Biochemist: We have a 64-residue minibinder and its target, a lipocalin-like domain-containing protein from Elizabethkingia.

The target sequence is: MKRTIKILAIAIATLGVVTTSCSSNRDDEHQTAKYNVTGNWHITAYIDSLGNVADHSKDNYYMEFDKDMSYITNYLDQNVSGKYVYEGSDRVIVSTNVKGKVYYKITKMTGNELELTTYTPDGQDAGETYRLKK

The starting binder is: PPVEQLPDEVLVQRIERALLRAYRLEGGEEAAYRKYLQIYERFPNRPAAVEEGWRRFRAAVAAQ

In silico complex, binder last:
Amino acid sequence: MKRTIKILAIAIATLGVVTTSCSSNRDDEHQTAKYNVTGNWHITAYIDSLGNVADHSKDNYYMEFDKDMSYITNYLDQNVSGKYVYEGSDRVIVSTNVKGKVYYKITKMTGNELELTTYTPDGQDAGETYRLKK
Amino acid sequence: PPVEQLPDEVLVQRIERALLRAYRLEGGEEAAYRKYLQIYERFPNRPAAVEEGWRRFRAAVAAQ
């Protein structure tokens, strides 16, 4: 098994922006990332890869993205925690304590709404979407 | 874009993923086959993509 993932390697989050405030200077959350996903978000819907909707508006499922880059969800009553980093302007990668990474693209964000759509590690659109509300 | 407008290779991948999810979460091969029949009915004009998704799903399960 090759461990090609060095967390920090990702250098995406630690890359240059955090490790060298002298690079282009802004932290990647302000310059590269277009969105700030911080908050405790209610999961109102899950949409599978073919567009079938599971309505969760009356359930108590959530995703929490904290300012310290930690992540917690209780989706389907499975408590999962981990860390997240931004990648590019509209992506978030979550590293969970029970599995590998989950790759999200931010496909909508307003002041109180967030949509995250999954993609595979090799870049293919996986099409599962979580609708989130504060 | 709407799922019905996805290119064939993307649709195949989405179908394979849905079948694997049904296999893992809804009752194994029997649940996946029921999902396959539903998908086949949903995309009546794209049977080749649906059948390829099924074949890839079967290959993925067999590789375990």
């Amino acid at each position: 098994m090759k461990r090609t993932i060095k967390i920090l390697a990702i250098a995406i989050a630690t890359l240059g922006v955090v490790t060298t405030s002298c690079s282009s200077n802004r932290d990647d959350e302000h310059q590269t990332a277009k969105y700030n996903v911080t908050g405790n978000w209610h999961i109102t819907a899950y949409i599978d890869s073919l567009g079938n909707v599971a309505d969760h508006s009356k359930d108590n499922y959530y995703m929490e993205f904290d300012k310290d880059m930690s992540y917690i969800t209780n989706y389907l009553d499975q408590n999962v925690s981990g860390k997240y980093v931004y990648e590019g302007s509209d992506r978030v990668i979550v590293s969970t304590n029970v599995k590998g990474k989950v790759y999200y693209k931010i496909t909508k964000m307003t002041g109180n709404e967030l949509e995250l759509t999954t993609y595979t590690p090799d870049g293919q659109d996986a099409g599962e979407t979580y609708r989130l509300k504060k | 874009p709407p799922v019905e407008q996805l290119p064939d290779e993307v649709l195949v991948q989405r179908i394979e993923r849905a079948l694997l999810r049904a296999y893992r979460l809804e009752g194994g091969e029997e649940a996946a086959y029921r999902k396959y029949l539903q998908i086949y009915e949903r995309f009546p004009n794209r049977p080749a993509a649906v059948e390829e998704g099924w074949r890839r799903f079967r290959a993925a399960v067999a590789a375990q």

How does the binder sit?

Structural biologist: Every structure and binding effect we discuss is computed, not measured. The binder presents mainly helix 1. Its R14 hydrogen-bonds to target S49 and forms a salt bridge with D125, its R17 pairs with target E128, and its R21 hydrogen-bonds to target Y46. The target's L50, in a loop, lies against binder V3, A18 and I39, while R42 on binder helix 2 hydrogen-bonds to that leucine's backbone. We compare each mutant with the incumbent, the best design so far.

Biochemist: Does the binder mutation W54I weaken or strengthen the grip?

Structural biologist: Neither, the predicted grip is essentially unchanged. Position 54 is on helix 3, where neither tryptophan nor the smaller isoleucine steadily touches the target. The pose moves, but the starting design remains the incumbent.

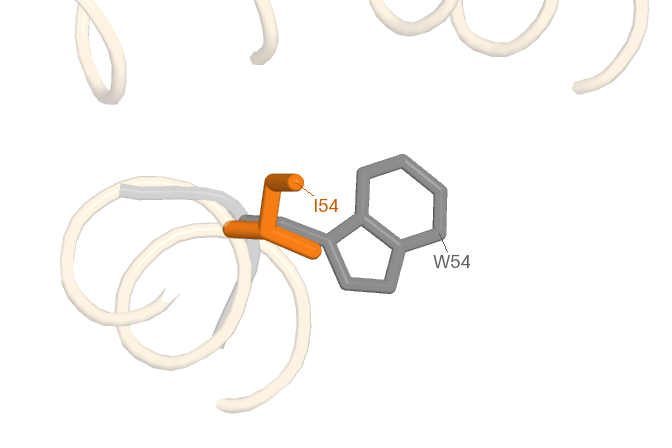
W54I, with the old side chain gray and the new one orange; target residues, blue in close-ups, are too distant to appear here. Here and below, any dashes link polar atoms that lie close in one sampled model; the description keeps to bonds found in a majority of the models.

Biochemist: After L11I, does the binder attach better?

Structural biologist: No, it is predicted to attach less well. L11 on helix 1 only grazes target L50, yet the isoleucine mutant cannot be placed reliably. Branching next to the backbone may disturb the helix or its packing, though so faint a contact explains little. L11 stays.

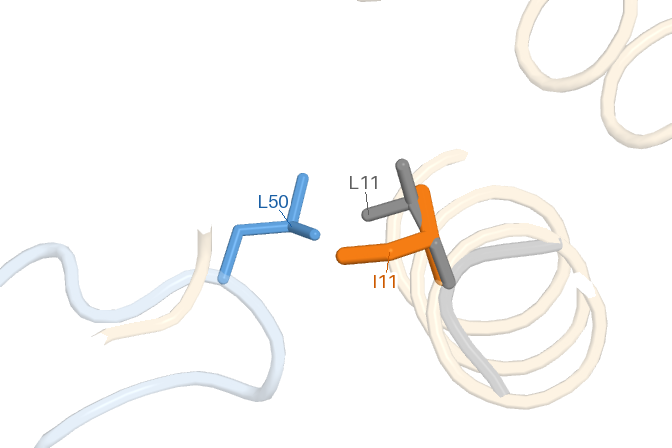
L11I laid onto the earlier pose, beside target L50.

Biochemist: Is L25Y an upgrade?

Structural biologist: Yes, a predicted upgrade. L25 on helix 1 has no stable partner on the target, whereas tyrosine, in an adjusted pose, rests against target loop residues L76 and Q78. Its longer, aromatic side chain probably spans a gap that leucine leaves open. This mutant becomes the incumbent.

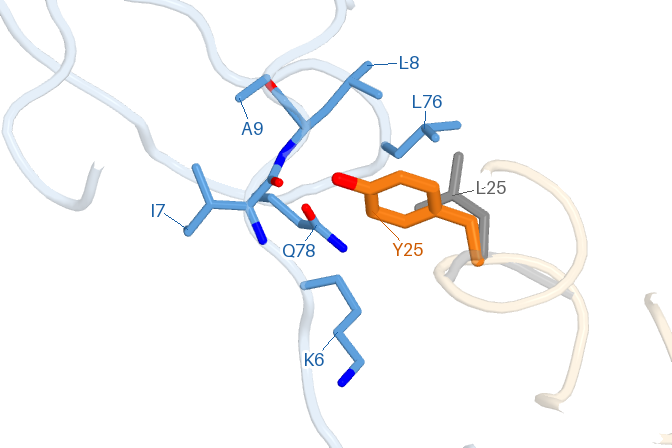
L25Y, with nearby target residues including L76 and Q78.

Biochemist: Is V10R an improvement or a regression over that incumbent?

Structural biologist: An improvement in modelled binding. V10 on helix 1 makes no lasting target contact. Arginine lies along target Q124 and hydrogen-bonds both to it and to the backbone of D125. The binder repositions and its R14 loses contact with target G127, but a long hydrogen-bond donor seems well suited to this polar loop. R10 is carried forward with Y25.

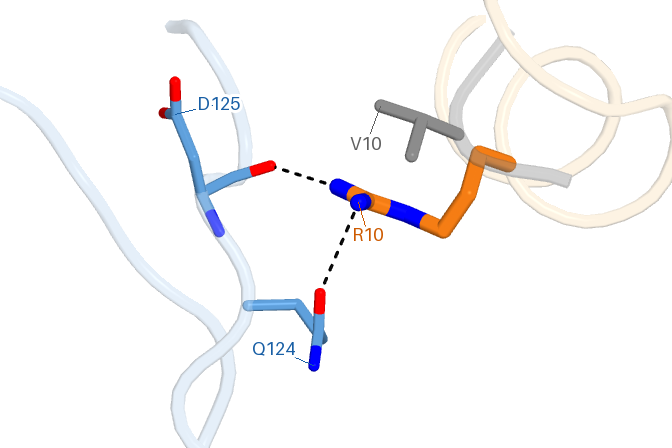
V10R beside target Q124 and D125.

Biochemist: Would you class R17K as affinity-enhancing, affinity-reducing or neutral?

Structural biologist: Affinity-reducing, by prediction. R17 on helix 1 touches target S49, A126 and E128, forming a salt bridge with the glutamate. Lysine keeps the bridge and the S49 contact, but loses A126 as the pose changes. Positive charge alone is apparently insufficient, and arginine's broader, longer-reaching tip may matter too. R17 stays.

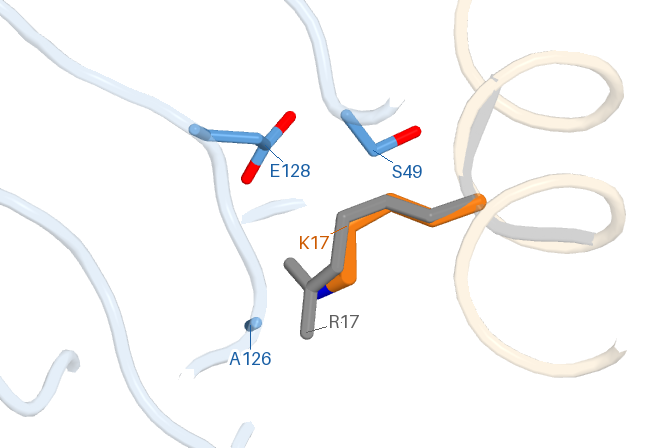
R17K with target S49, A126 and E128.

Biochemist: Is binding preserved, improved or reduced following R21W?

Structural biologist: Predicted binding is greatly improved. In the incumbent, R21 on helix 1 lies against target Y46, hydrogen-bonds to it and forms a salt bridge with E128. Tryptophan gives up those polar links and settles against target Y46, Y75 and L76. The binder shifts, and its R17 slips off target S49. A broad ring system probably covers this aromatic, hydrophobic patch much better than a flexible, charged chain. W21 joins R10 and Y25 in the incumbent.

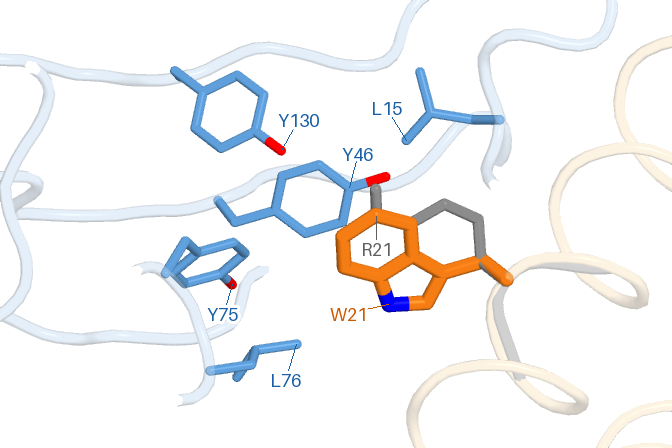
R21W among target L15, Y46, Y75, L76 and Y130.

Biochemist: Does W21S weaken or strengthen the hold on the target?

Structural biologist: It sharply weakens the computed hold. Serine hydrogen-bonds to target Y46, but tryptophan's packing against Y46, Y75 and L76 is gone. In the altered pose, binder R17 regains target S49 and binder Y25 reaches target Y75, while binder R24 approaches the like-charged target K99. Since both serine and arginine bond to Y46 and both trail tryptophan, covering the patch seems to count for more than that bond. W21 is retained.

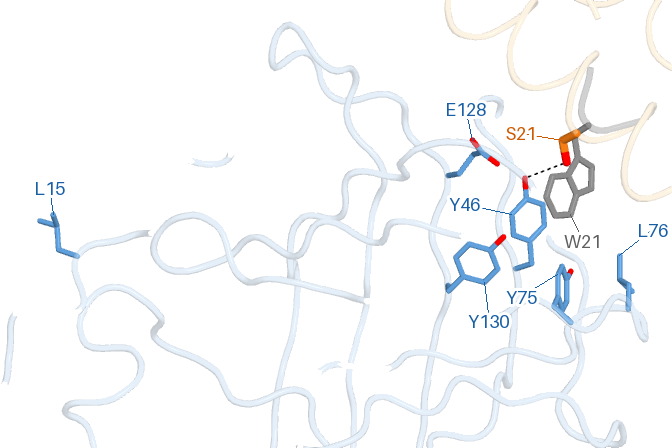
W21S, with target residues including Y46, Y75 and L76.

Biochemist: Does the binder attach better with R17Y?

Structural biologist: No, it is expected to attach far less well. The pose moves, and although tyrosine still touches target A126, the salt bridge to E128 disappears. A neutral ring cannot replace that charge pairing, and its rigid bulk may add to the cost. The incumbent keeps R17.

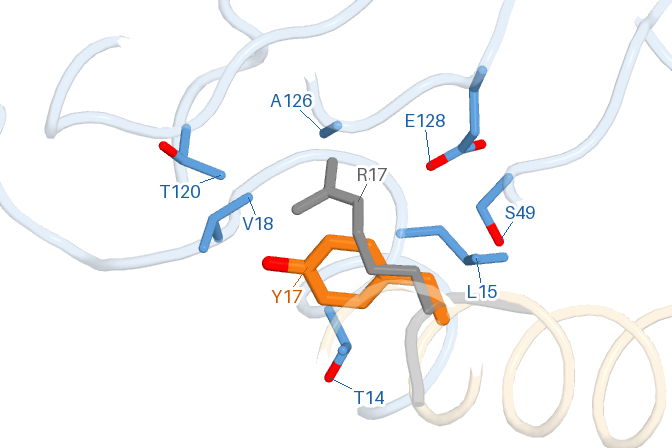
R17Y, with target residues including S49, A126 and E128.

Biochemist: Does R42V count as an upgrade?

Structural biologist: No, a predicted downgrade. From helix 2, R42 donates a hydrogen bond to the backbone of target L50. Valine's short side chain has no donor and makes no consistent target contact. The binder resettles with its F43 against L50, but that apparently fails to repay the lost bond. R42 stays.

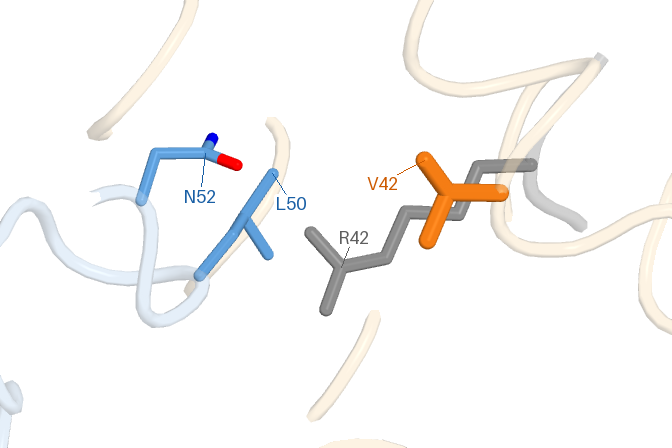
R42V near target L50 and N52.

Biochemist: For binding, is I15V an improvement or a regression?

Structural biologist: A regression, as modelled. In the incumbent, I15 on helix 1 leans on target L50. Valine does too, and a change of pose brings binder R14 against L50 as well, so no lost partner explains the result. Being one carbon smaller, valine may simply fit less snugly. I15 is kept.

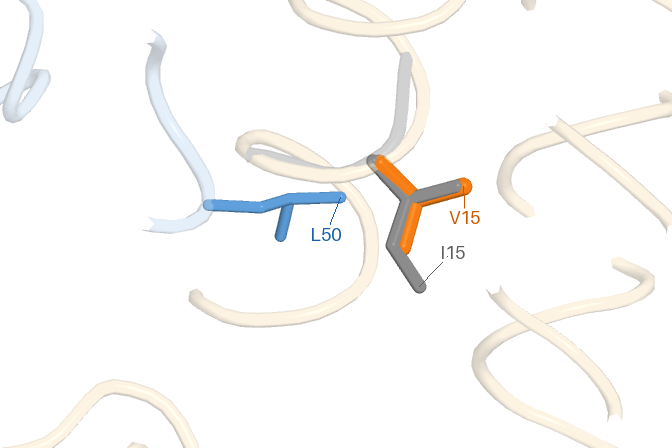
I15V beside target L50.

Biochemist: Is L11F affinity-enhancing, affinity-reducing or neutral?

Structural biologist: It is predicted to reduce affinity. Phenylalanine loses leucine's light touch on target L50, and in the shifted pose binder I15 also comes away from L50. Together with L11I, this suggests that leucine's particular shape supports the surrounding packing in a way that hydrophobicity alone does not. The incumbent stands.

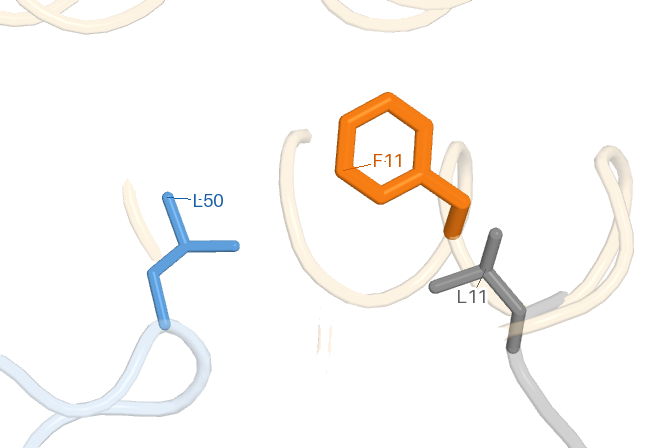
L11F with target L50.

Biochemist: Following Y25I, is binding preserved, improved or reduced?

Structural biologist: Reduced, in the prediction. As the binder moves, isoleucine keeps target L76 and picks up target I7, but loses Q78. Neither leucine nor isoleucine here engages Q78, so tyrosine's advantage plausibly comes from spanning it and L76 together. Y25 remains.

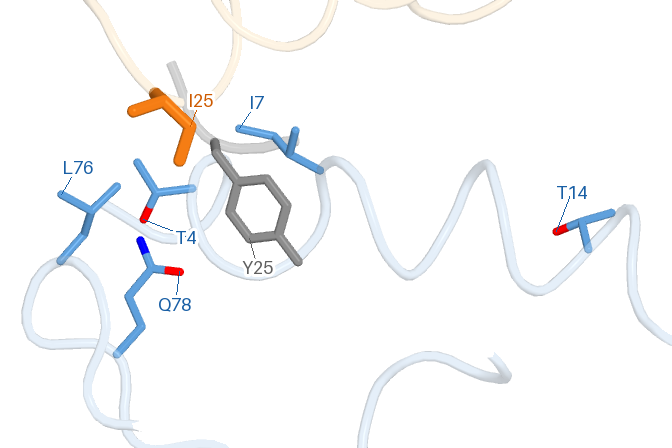
Y25I, with target residues including I7, L76 and Q78.

Biochemist: Does Y33E loosen or tighten the grip?

Structural biologist: Neither, the computed grip is about the same. Position 33 is on helix 2, and although the pose changes, neither tyrosine nor glutamate holds a steady contact with the target. The new negative charge brings no evident benefit, so the incumbent keeps Y33.

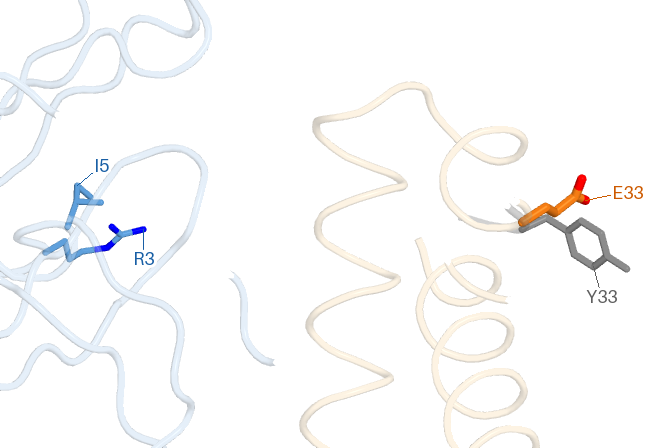
Y33E with target R3 and I5.

Biochemist: And after Y33D, does the binder attach better?

Structural biologist: No, it is predicted to attach about as before. The pose shifts again, and the shorter aspartate also finds no regular partner on the target. An aromatic ring and two acids perform alike, which suggests this side chain contributes little to the interface. The incumbent is unchanged.

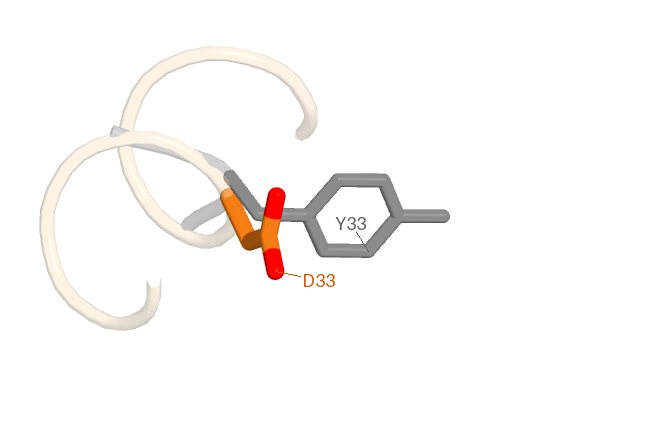
Y33D, with no target residue near enough to be drawn.

Biochemist: Is R17I an upgrade?

Structural biologist: No, a downgrade in modelled binding. Isoleucine touches target S49, A126 and E128, but cannot form arginine's salt bridge. The new pose also puts binder R24 near target K99, where their positive charges may repel. Of these residues at position 17, only arginine combines the E128 bridge with the A126 contact, which may be why it does best. R17 stays.

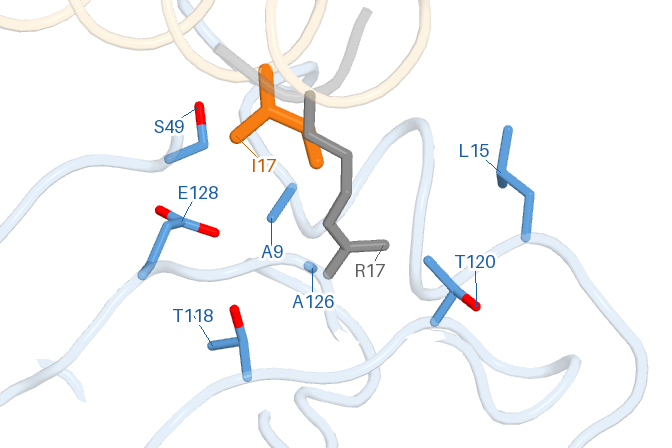
R17I, with target residues including S49, A126 and E128.

Biochemist: Is R14V an improvement or a regression against the incumbent?

Structural biologist: A large predicted regression. In the incumbent, R14 on helix 1 lies against target S49 and A126 and hydrogen-bonds to the backbones of S49, D125 and A126, while its own backbone also bonds to S49. It thus ties two target loops together. Valine's side chain can supply none of those hydrogen bonds, and the mutant has no dependable pose, so lost anchoring is a likely explanation only. R14 is retained.

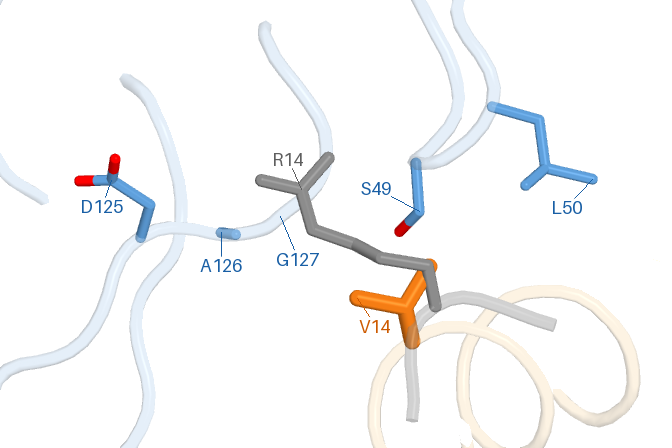
R14V with target S49, L50, D125, A126 and G127.

Biochemist: How would you class R14N: affinity-enhancing, affinity-reducing or neutral?

Structural biologist: Strongly affinity-reducing, by prediction. The placement is again too uncertain to describe new contacts. Asparagine can donate hydrogen bonds, but it is uncharged and probably too short to link target S49 with D125 and A126 as arginine does. The incumbent keeps R14.

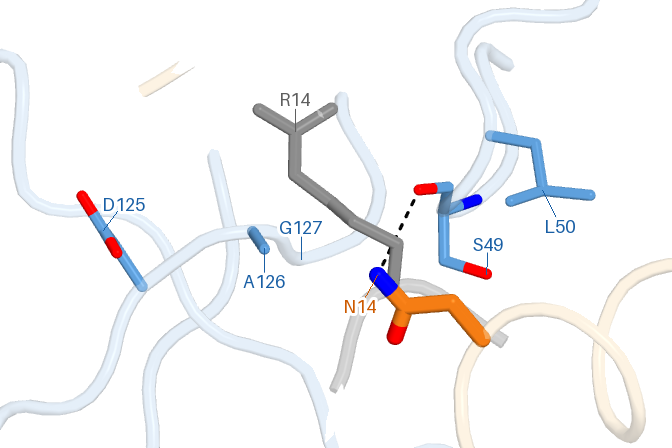
R14N with target S49, L50, D125, A126 and G127.

Biochemist: Which design ranks best overall?

Structural biologist: The one carrying V10R, R21W and L25Y. It is predicted to bind far better than the start, and its interface is modelled with confidence.

Its sequence is: PPVEQLPDERLVQRIERALLWAYRYEGGEEAAYRKYLQIYERFPNRPAAVEEGWRRFRAAVAAQ

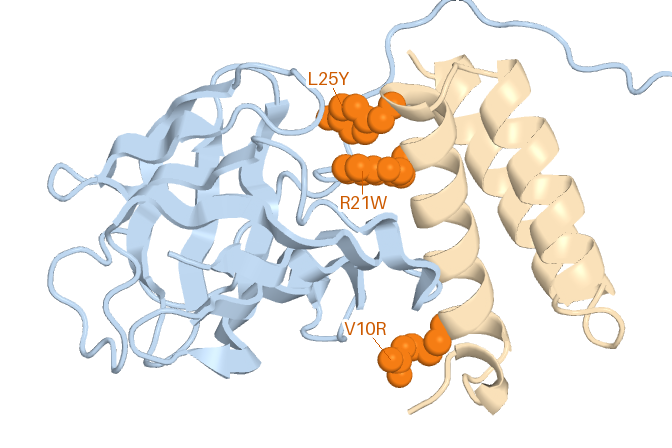
The whole final complex, with the target pale blue, the binder pale orange and the changed side chains R10, W21 and Y25 as orange spheres.

Biochemist: So what does this target want from a binder?

Structural biologist: The predictions favor a helix 1 with arginines along one stretch and aromatic rings along the next. Binder R10 hydrogen-bonds to target Q124, R14 links the target's S49 loop to D125 and A126, and R17 pairs with target E128 while touching A126. Farther along, binder W21 covers target Y46, Y75 and L76, giving the largest single predicted gain, and Y25 extends that cover across target L76 and Q78.

They also favor a close hydrophobic fit around target L50, supplied by binder V3, I15, A18 and I39, with leucine kept at position 11. On helix 2, R42 bonds to the L50 backbone and K35 forms a salt bridge with target D48. The roles of binder V3, A18, K35 and I39 rest on modelled contacts alone, since no mutant probes them.

Changes at binder positions 33 and 54 make little predicted difference. What the predictions advise against is replacing the arginines at 14, 17 and 42, even with lysine at 17, giving up the rings at 21 and 25, or altering the fit near target L50 by shrinking I15 or reshaping L11.